Side-chain replacements in a nanobody against a YCII-related protein

The starting design was a nanobody (VHH) modelled against a YCII-related domain-containing protein from Actinomycetota.

Starting nanobody: QVQLVESGGGLVQPGGSLRLSCAASGFSIKYFLLTWVRQAPGKGPEWIADISSLGRINRDDSTKGRFTISRDNAKNTLYLQMTSLKPEDTALYYCTAKPDVPYGFGKPYDYRGPGTQVTVSS

Target: MQYMILIHSEPMEGPNPGAPGFEEMMAPWMAFNQKLVDGGHMVTAAQLQGTETATTIRRASGGTDTVVDGPFAETKEHLGGIYLVEAKDLDEALALAAAVPIQAGSLEVRPVVPS

The predicted pose of the binder on its target:
Amino acid sequence: MQYMILIHSEPMEGPNPGAPGFEEMMAPWMAFNQKLVDGGHMVTAAQLQGTETATTIRRASGGTDTVVDGPFAETKEHLGGIYLVEAKDLDEALALAAAVPIQAGSLEVRPVVPS
Amino acid sequence: QVQLVESGGGLVQPGGSLRLSCAASGFSIKYFLLTWVRQAPGKGPEWIADISSLGRINRDDSTKGRFTISRDNAKNTLYLQMTSLKPEDTALYYCTAKPDVPYGFGKPYDYRGPGTQVTVSS
Repeated sequence: MQYMILIHSEPMEGPNPGAPGFEEMMAPWMAFNQKLVDGGHMVTAAQLQGTETATTIRRASGGTDTVVDGPFAETKEHLGGIYLVEAKDLDEALALAAAVPIQAGSLEVRPVVPS
Repeated sequence: QVQLVESGGGLVQPGGSLRLSCAASGFSIKYFLLTWVRQAPGKGPEWIADISSLGRINRDDSTKGRFTISRDNAKNTLYLQMTSLKPEDTALYYCTAKPDVPYGFGKPYDYRGPGTQVTVSS
């Protein structure tokens, strides 16, 4: 059964590629991705750019679309990425989500409607 | 200091083959999603293929079976093997790299090389 893991975090700065600390920052993520693949859990993953690149189209019933710069929600924690995983049940999906190597933020887990 | 540099382009006859390279310096490609893109004169950029940090490959259907993407992390280099080349493949070919992690830093790590020209003409 497929589950979406939505990664919400505050915007933060990390070292750029080639700078000290970049590989140390990336290594836990690669290790987590490898564990998902080895366990047959990895379906896909995606990283989003920062909310400064976001555009929102708001549609009213029977009305005109409104196009607004910025993300859908005004929160401190913003959607920064997703995993789509295969897990046998919600308990396994939550265990996978708990292993995501963020320092601070929220990991929202939601089952995907079966196709 | 951080660079991607493509090579291996040139003039080739229809039906010919080329191997493109994209050499990275100033960072390790190990943690990166790597992509080949081409752009013909007067056209927008066209995604060809990408290869994940763990080796997963996605390819555009129009070049599938003729173009093969690969990476060699020990040599810090991305490759595109092209066969059965057609005049329609004439374009500037360039590579891009971005961190292969769904962690929302919000920064685009938008590394792109200057490209190598491929010209296929009879």

Numbering is sequential along each chain, with no antibody scheme. Every structure and binding outcome here was predicted by computer, and none was measured.

In CDR1, Y31 lay along a target helix at E23, M26, A27 and M30, while L54 of CDR2 met target M30, N33, Q34 and V37. CDR3 set V101 against target M26 and W29, and P102 between W29 and the target's strand residues I7, G81 and Y83. Binder F27, F32, Y109 and Y111 surrounded P17 in a target loop.

Candidate 1. The P102F replacement enhanced predicted affinity over the starting design. The phenylalanine kept the proline's contacts with target I7, W29 and Y83, left G81 and reached A46 and Q47. The larger ring probably filled this partly hydrophobic site better. Binder K107 also gained a salt bridge to target E13. This became the running best.

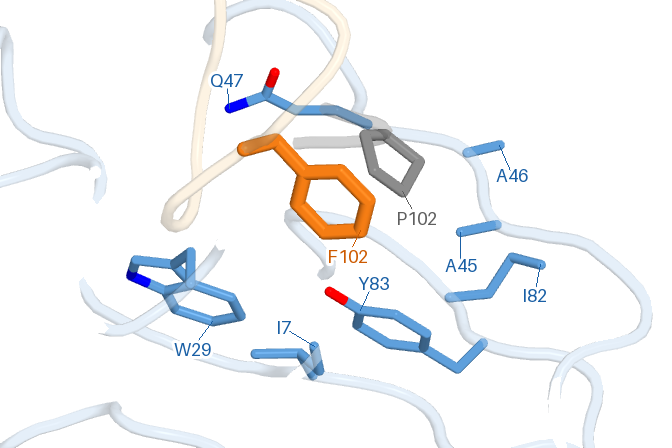
P102F near target I7, W29 and Y83, with the old binder overlaid on the new pose, the old side chain gray, the new one orange and target residues blue. Throughout, dashed lines are the polar contacts of just the one model drawn; only those that persist from model to model count as bonds in the text.

Candidate 2. What Y103W/F105Q produced in CDR3 was essentially unaltered predicted binding. The tryptophan kept the tyrosine's contacts with target M25 and M26 and added W29. Binder F105 had spread across a patch including target P11, G50 and H78, whereas glutamine only grazed M12, Q47 and G50. Either the effects offset each other or neither mattered much. The running best stood.

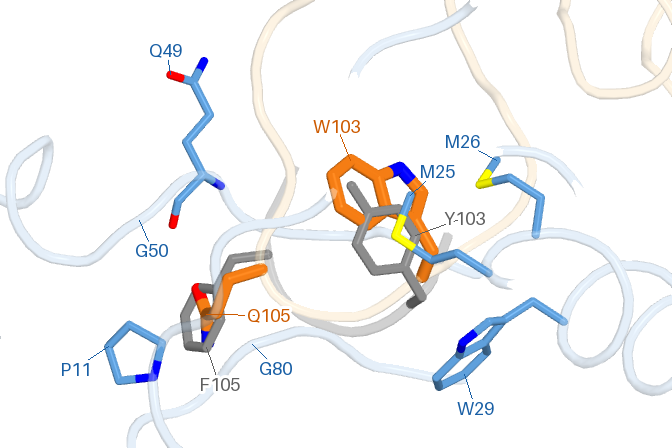
Y103W/F105Q with target P11, M25, M26, W29 and G50.

Candidate 3. Status of S28D/G104R: predicted affinity diminished versus the running best. In CDR1, aspartate put a negative charge near target E23, which serine had only brushed. In CDR3, arginine leaned on target M12 but lacked the glycine's backbone hydrogen bond to Q47, and binder F105 lost part of its patch. Charge repulsion and a disturbed loop were both plausible causes. Neither replacement was kept.

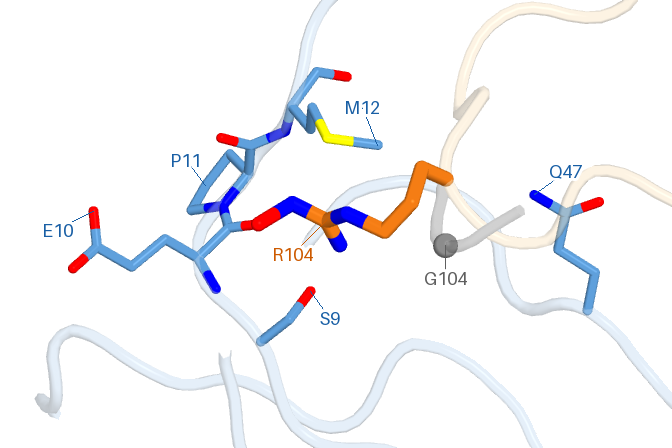
G104R with target P11, M12 and Q47.

Candidate 4. The P99I/G104N pair in CDR3 was about neutral for predicted affinity. Isoleucine firmed up the proline's faint contact with target M26. Asparagine exchanged the backbone bond to target Q47 for hydrogen bonds to S9 and the G81 backbone, and touched I7, W29 and G80. Losses elsewhere, or the cost of burying an amide, may have cancelled these gains. The pair was set aside.

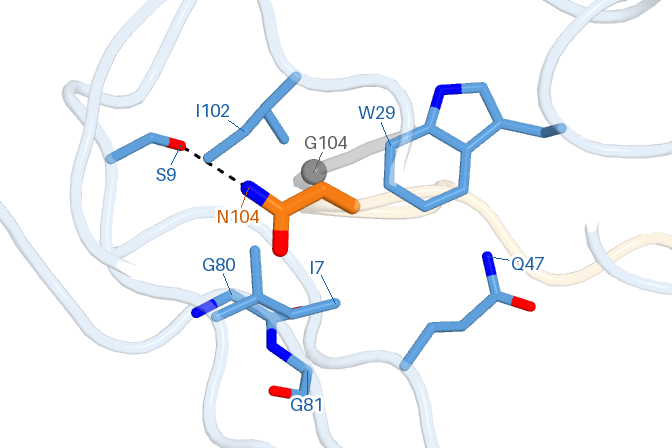
G104N among target I7, S9, W29, Q47 and G81.

Candidate 5. What F105A produced was tighter predicted binding. This CDR3 position gave up its broad contact around target P11, G50 and H78 and formed a backbone-to-backbone hydrogen bond with M12. The backbone of binder Y103 also bonded to target Q47, although binder G106 lost a bond to target L48. Removing the ring may have let the main chain settle more favorably. F105A joined P102F in the running best.

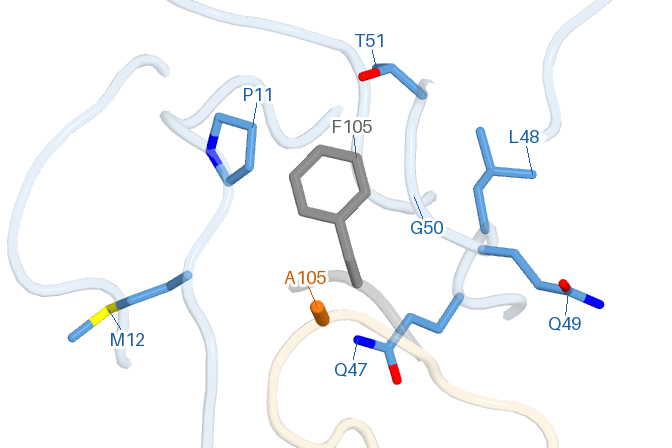
F105A with target P11, M12, Q47 and G50.

Candidate 6. Status of Y31G/Y103E: predicted affinity fell far below the running best. Glycine removed most of the tyrosine's contact with the target helix. Glutamate stayed against target M26, added M25 and hydrogen-bonded to Q47, while binder A105 lost its bond to target M12. Both the missing CDR1 ring and a charge beside methionines could have contributed. Both replacements were dropped.

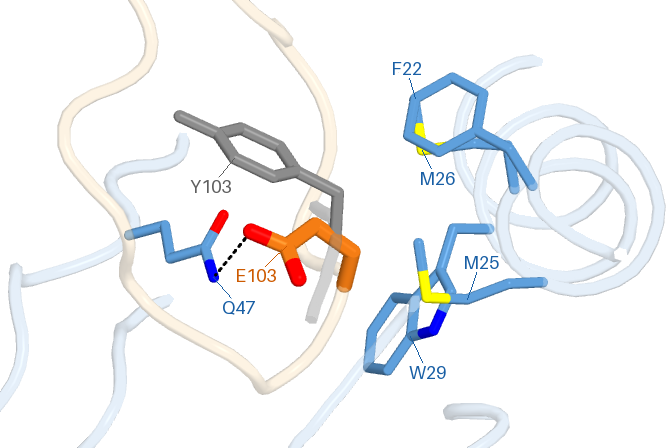
Y103E beside target M25, M26 and Q47.

Candidate 7. The Y31F replacement left predicted affinity about the same and was not adopted. Phenylalanine covered target E23, M26, A27 and M30 just as tyrosine had, suggesting that the hydroxyl added little on this helix face.

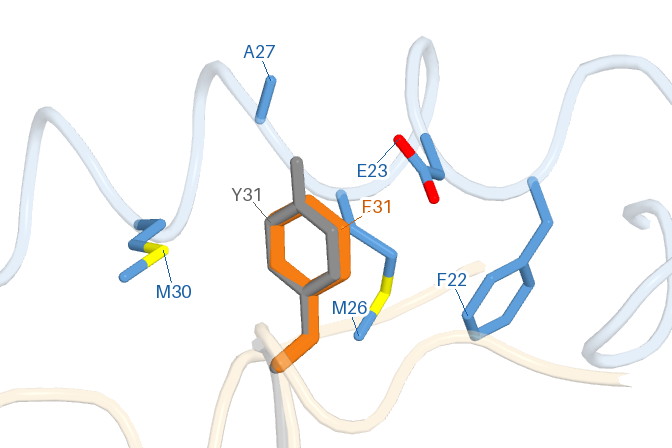
Y31F against target E23, M26, A27 and M30.

Candidate 8. What Y31D/F102Y produced was far weaker predicted binding. The nanobody could not be placed reliably, so no new contacts could be read. Aspartate put a charge where a ring had lain near target E23, and tyrosine added a hydroxyl to the ring that had sat by target I7 and W29. Either might have been unfavorable, and both were discarded.

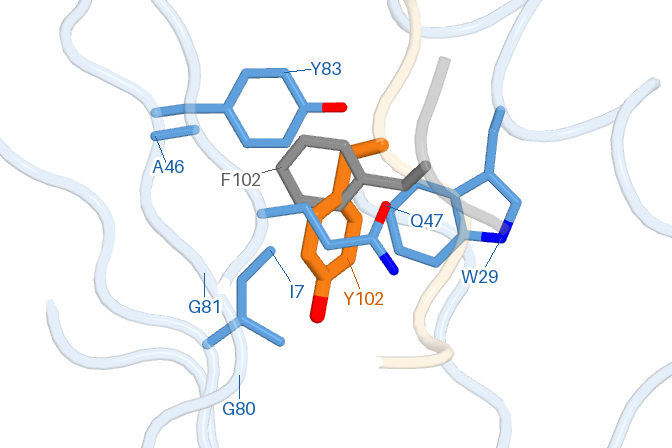
F102Y with target I7, W29, Q47 and Y83.

Candidate 9. Status of F102P/G106E: predicted affinity greatly diminished versus the running best. Proline stayed by target I7, W29 and Y83 but lost Q47 and G81. Further along CDR3, glycine had skimmed target Q47 to Q49, whereas glutamate lay on P11, near the like-charged E13. Candidate 1 suggested a cost for restoring proline, and repulsion may have added to it. The pair was not kept.

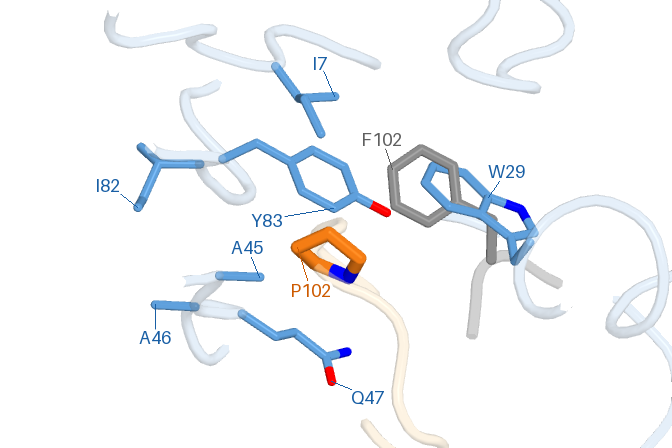
F102P near target I7, W29 and Y83, with the old binder overlaid on the new pose.

Candidate 10. The L54F replacement sharply reduced predicted affinity. The CDR2 leucine had rested on target M30, N33 and Q34, but phenylalanine lay on V37 and M42 instead, and binder Y31 lost target A27. The ring was probably too bulky for the leucine's place on the helix. Leucine stayed.

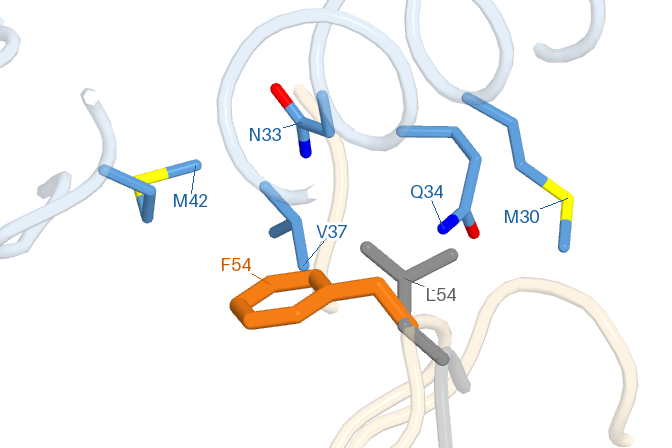
L54F with target M30, N33, Q34, V37 and M42.

Candidate 11. What S53T produced was weaker predicted binding, so serine was retained. Both residues made only glancing contact from CDR2 to target M30, and the contacts did not explain the loss.

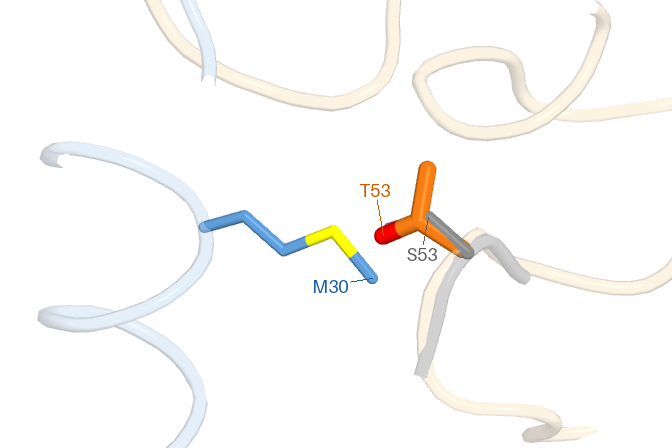
S53T beside target M30.

Candidate 12. Status of Y31I: predicted affinity far below the running best. No trustworthy pose emerged, and tyrosine was kept. Since phenylalanine had been tolerated here, the target surface from E23 to M30 seemed to need a flat aromatic ring, for which a branched hydrophobic side chain was no substitute.

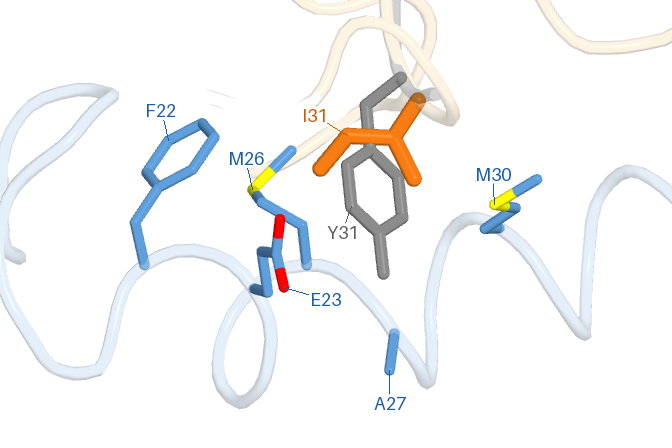
Y31I with target E23, M26, A27 and M30.

Candidate 13. The V101F replacement greatly reduced predicted affinity. Phenylalanine kept the CDR3 valine's contacts with target M26, W29 and M30 and added N33, so lost contacts could not account for the result. Crowding against the helix was one possibility. Valine remained.

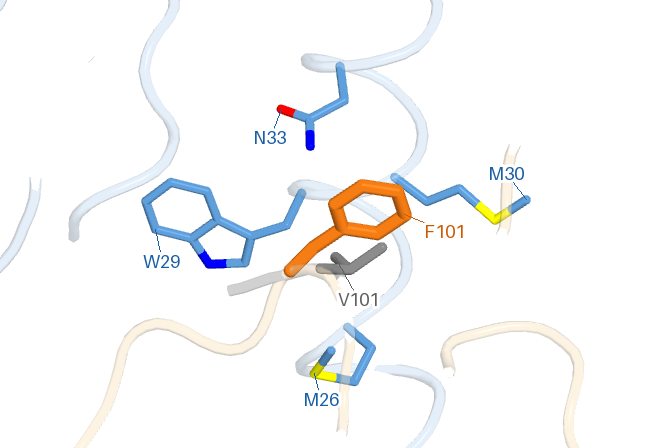
V101F against target M26, W29, M30 and N33.

Candidate 14. What F102K/G104Y produced was much weaker predicted binding, with no dependable pose. Phenylalanine had occupied the site lined by target I7, W29 and Y83, where a lysine charge would be costly to bury. Glycine had lightly touched target M12, G14, M25 and Q47, and tyrosine may have crowded or stiffened the loop there. The effects could not be separated, and neither replacement went forward.

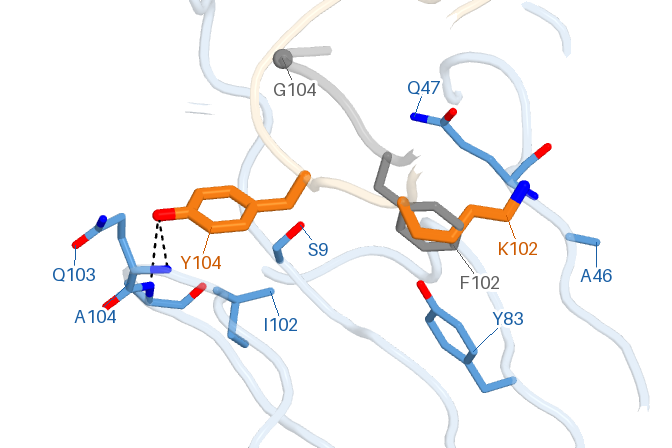
F102K/G104Y with target S9, A46, Q47 and Y83.

Candidate 15. Status of P99L/Y103H: predicted affinity improved over the running best. The pose shifted. Leucine rested on target F22 and M26, where proline had only grazed M26. Binder Y103 had touched target M26 and bonded through its backbone to Q47. Histidine instead lay against the target strands at A45, A46, Q47 and Y83, with a hydrogen bond to Y83 and a backbone-to-backbone bond with G81. Binder F102 moved away from target I7, A46 and G81 and onto M12 and M26. Fuller hydrophobic contact and a ring able to hydrogen-bond may both have helped, but neither replacement was tried alone. Both entered the running best.

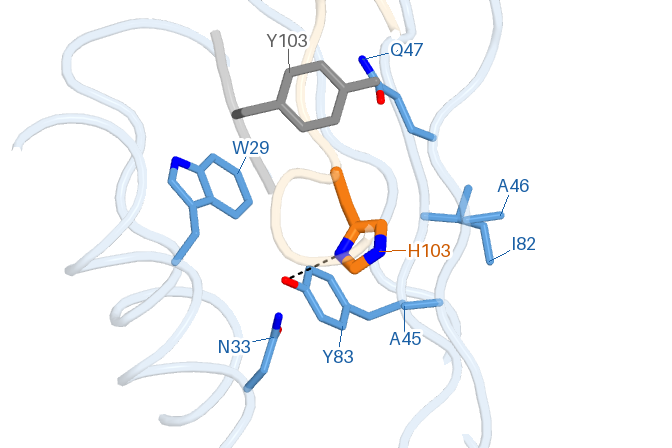
Y103H near target A45, A46, Q47 and Y83, with the old binder overlaid on the new pose.

Candidate 16. The S53A/L54I pair reduced predicted affinity and was dropped. Alanine, like serine, scarcely reached target M30. Isoleucine kept target M30 and Q34 but traded N33 for V37. Phenylalanine had drifted the same way in candidate 10, hinting that leucine's shape suited this spot, though the lost serine hydroxyl could also have mattered.

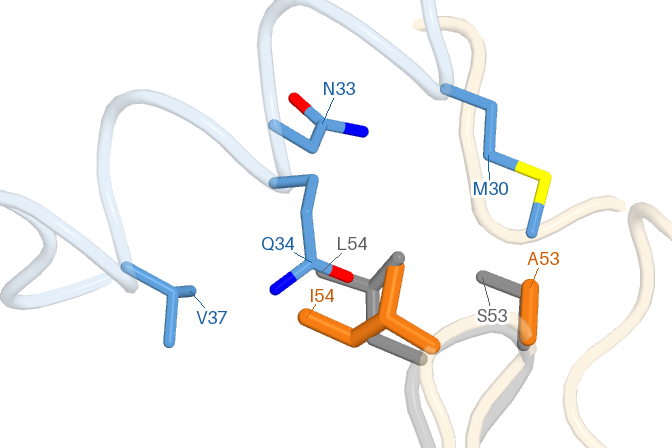
S53A/L54I with target M30, N33, Q34 and V37.

The best design overall carried P99L/P102F/Y103H/F105A. Its predicted binding was far better than that of the starting design, and its interface was modelled with confidence.

Final nanobody: QVQLVESGGGLVQPGGSLRLSCAASGFSIKYFLLTWVRQAPGKGPEWIADISSLGRINRDDSTKGRFTISRDNAKNTLYLQMTSLKPEDTALYYCTAKLDVFHGAGKPYDYRGPGTQVTVSS

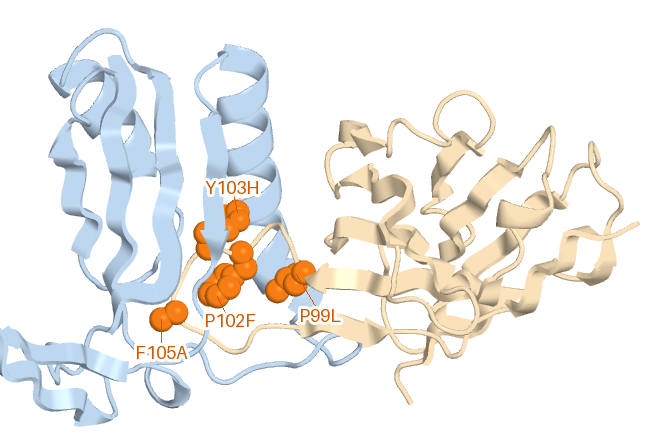
The whole final complex, with the target pale blue, the binder pale orange and the side chains that differ from the start as orange spheres.

Along the target's helical face, the predictions favored an aromatic ring at binder position 31, leucine at 54, a compact valine at 101 and serine at 53. Binder F27, F32, Y109 and Y111 still surrounded target P17, though they were never varied. In CDR3, the predictions favored phenylalanine at 102 beside target W29 and a small alanine at 105, its backbone bonded to target M12. Leucine at 99 and histidine at 103 were favored as a pair, the first on target F22 and M26 and the second hydrogen-bonded to the strands.

The changes to avoid, by these predictions, were losing the ring at binder position 31, placing phenylalanine at 54 or 101, and using threonine at 53. New charges also accompanied weaker predicted binding, whether near target E13 and E23 or against hydrophobic surface, although each came with a second replacement.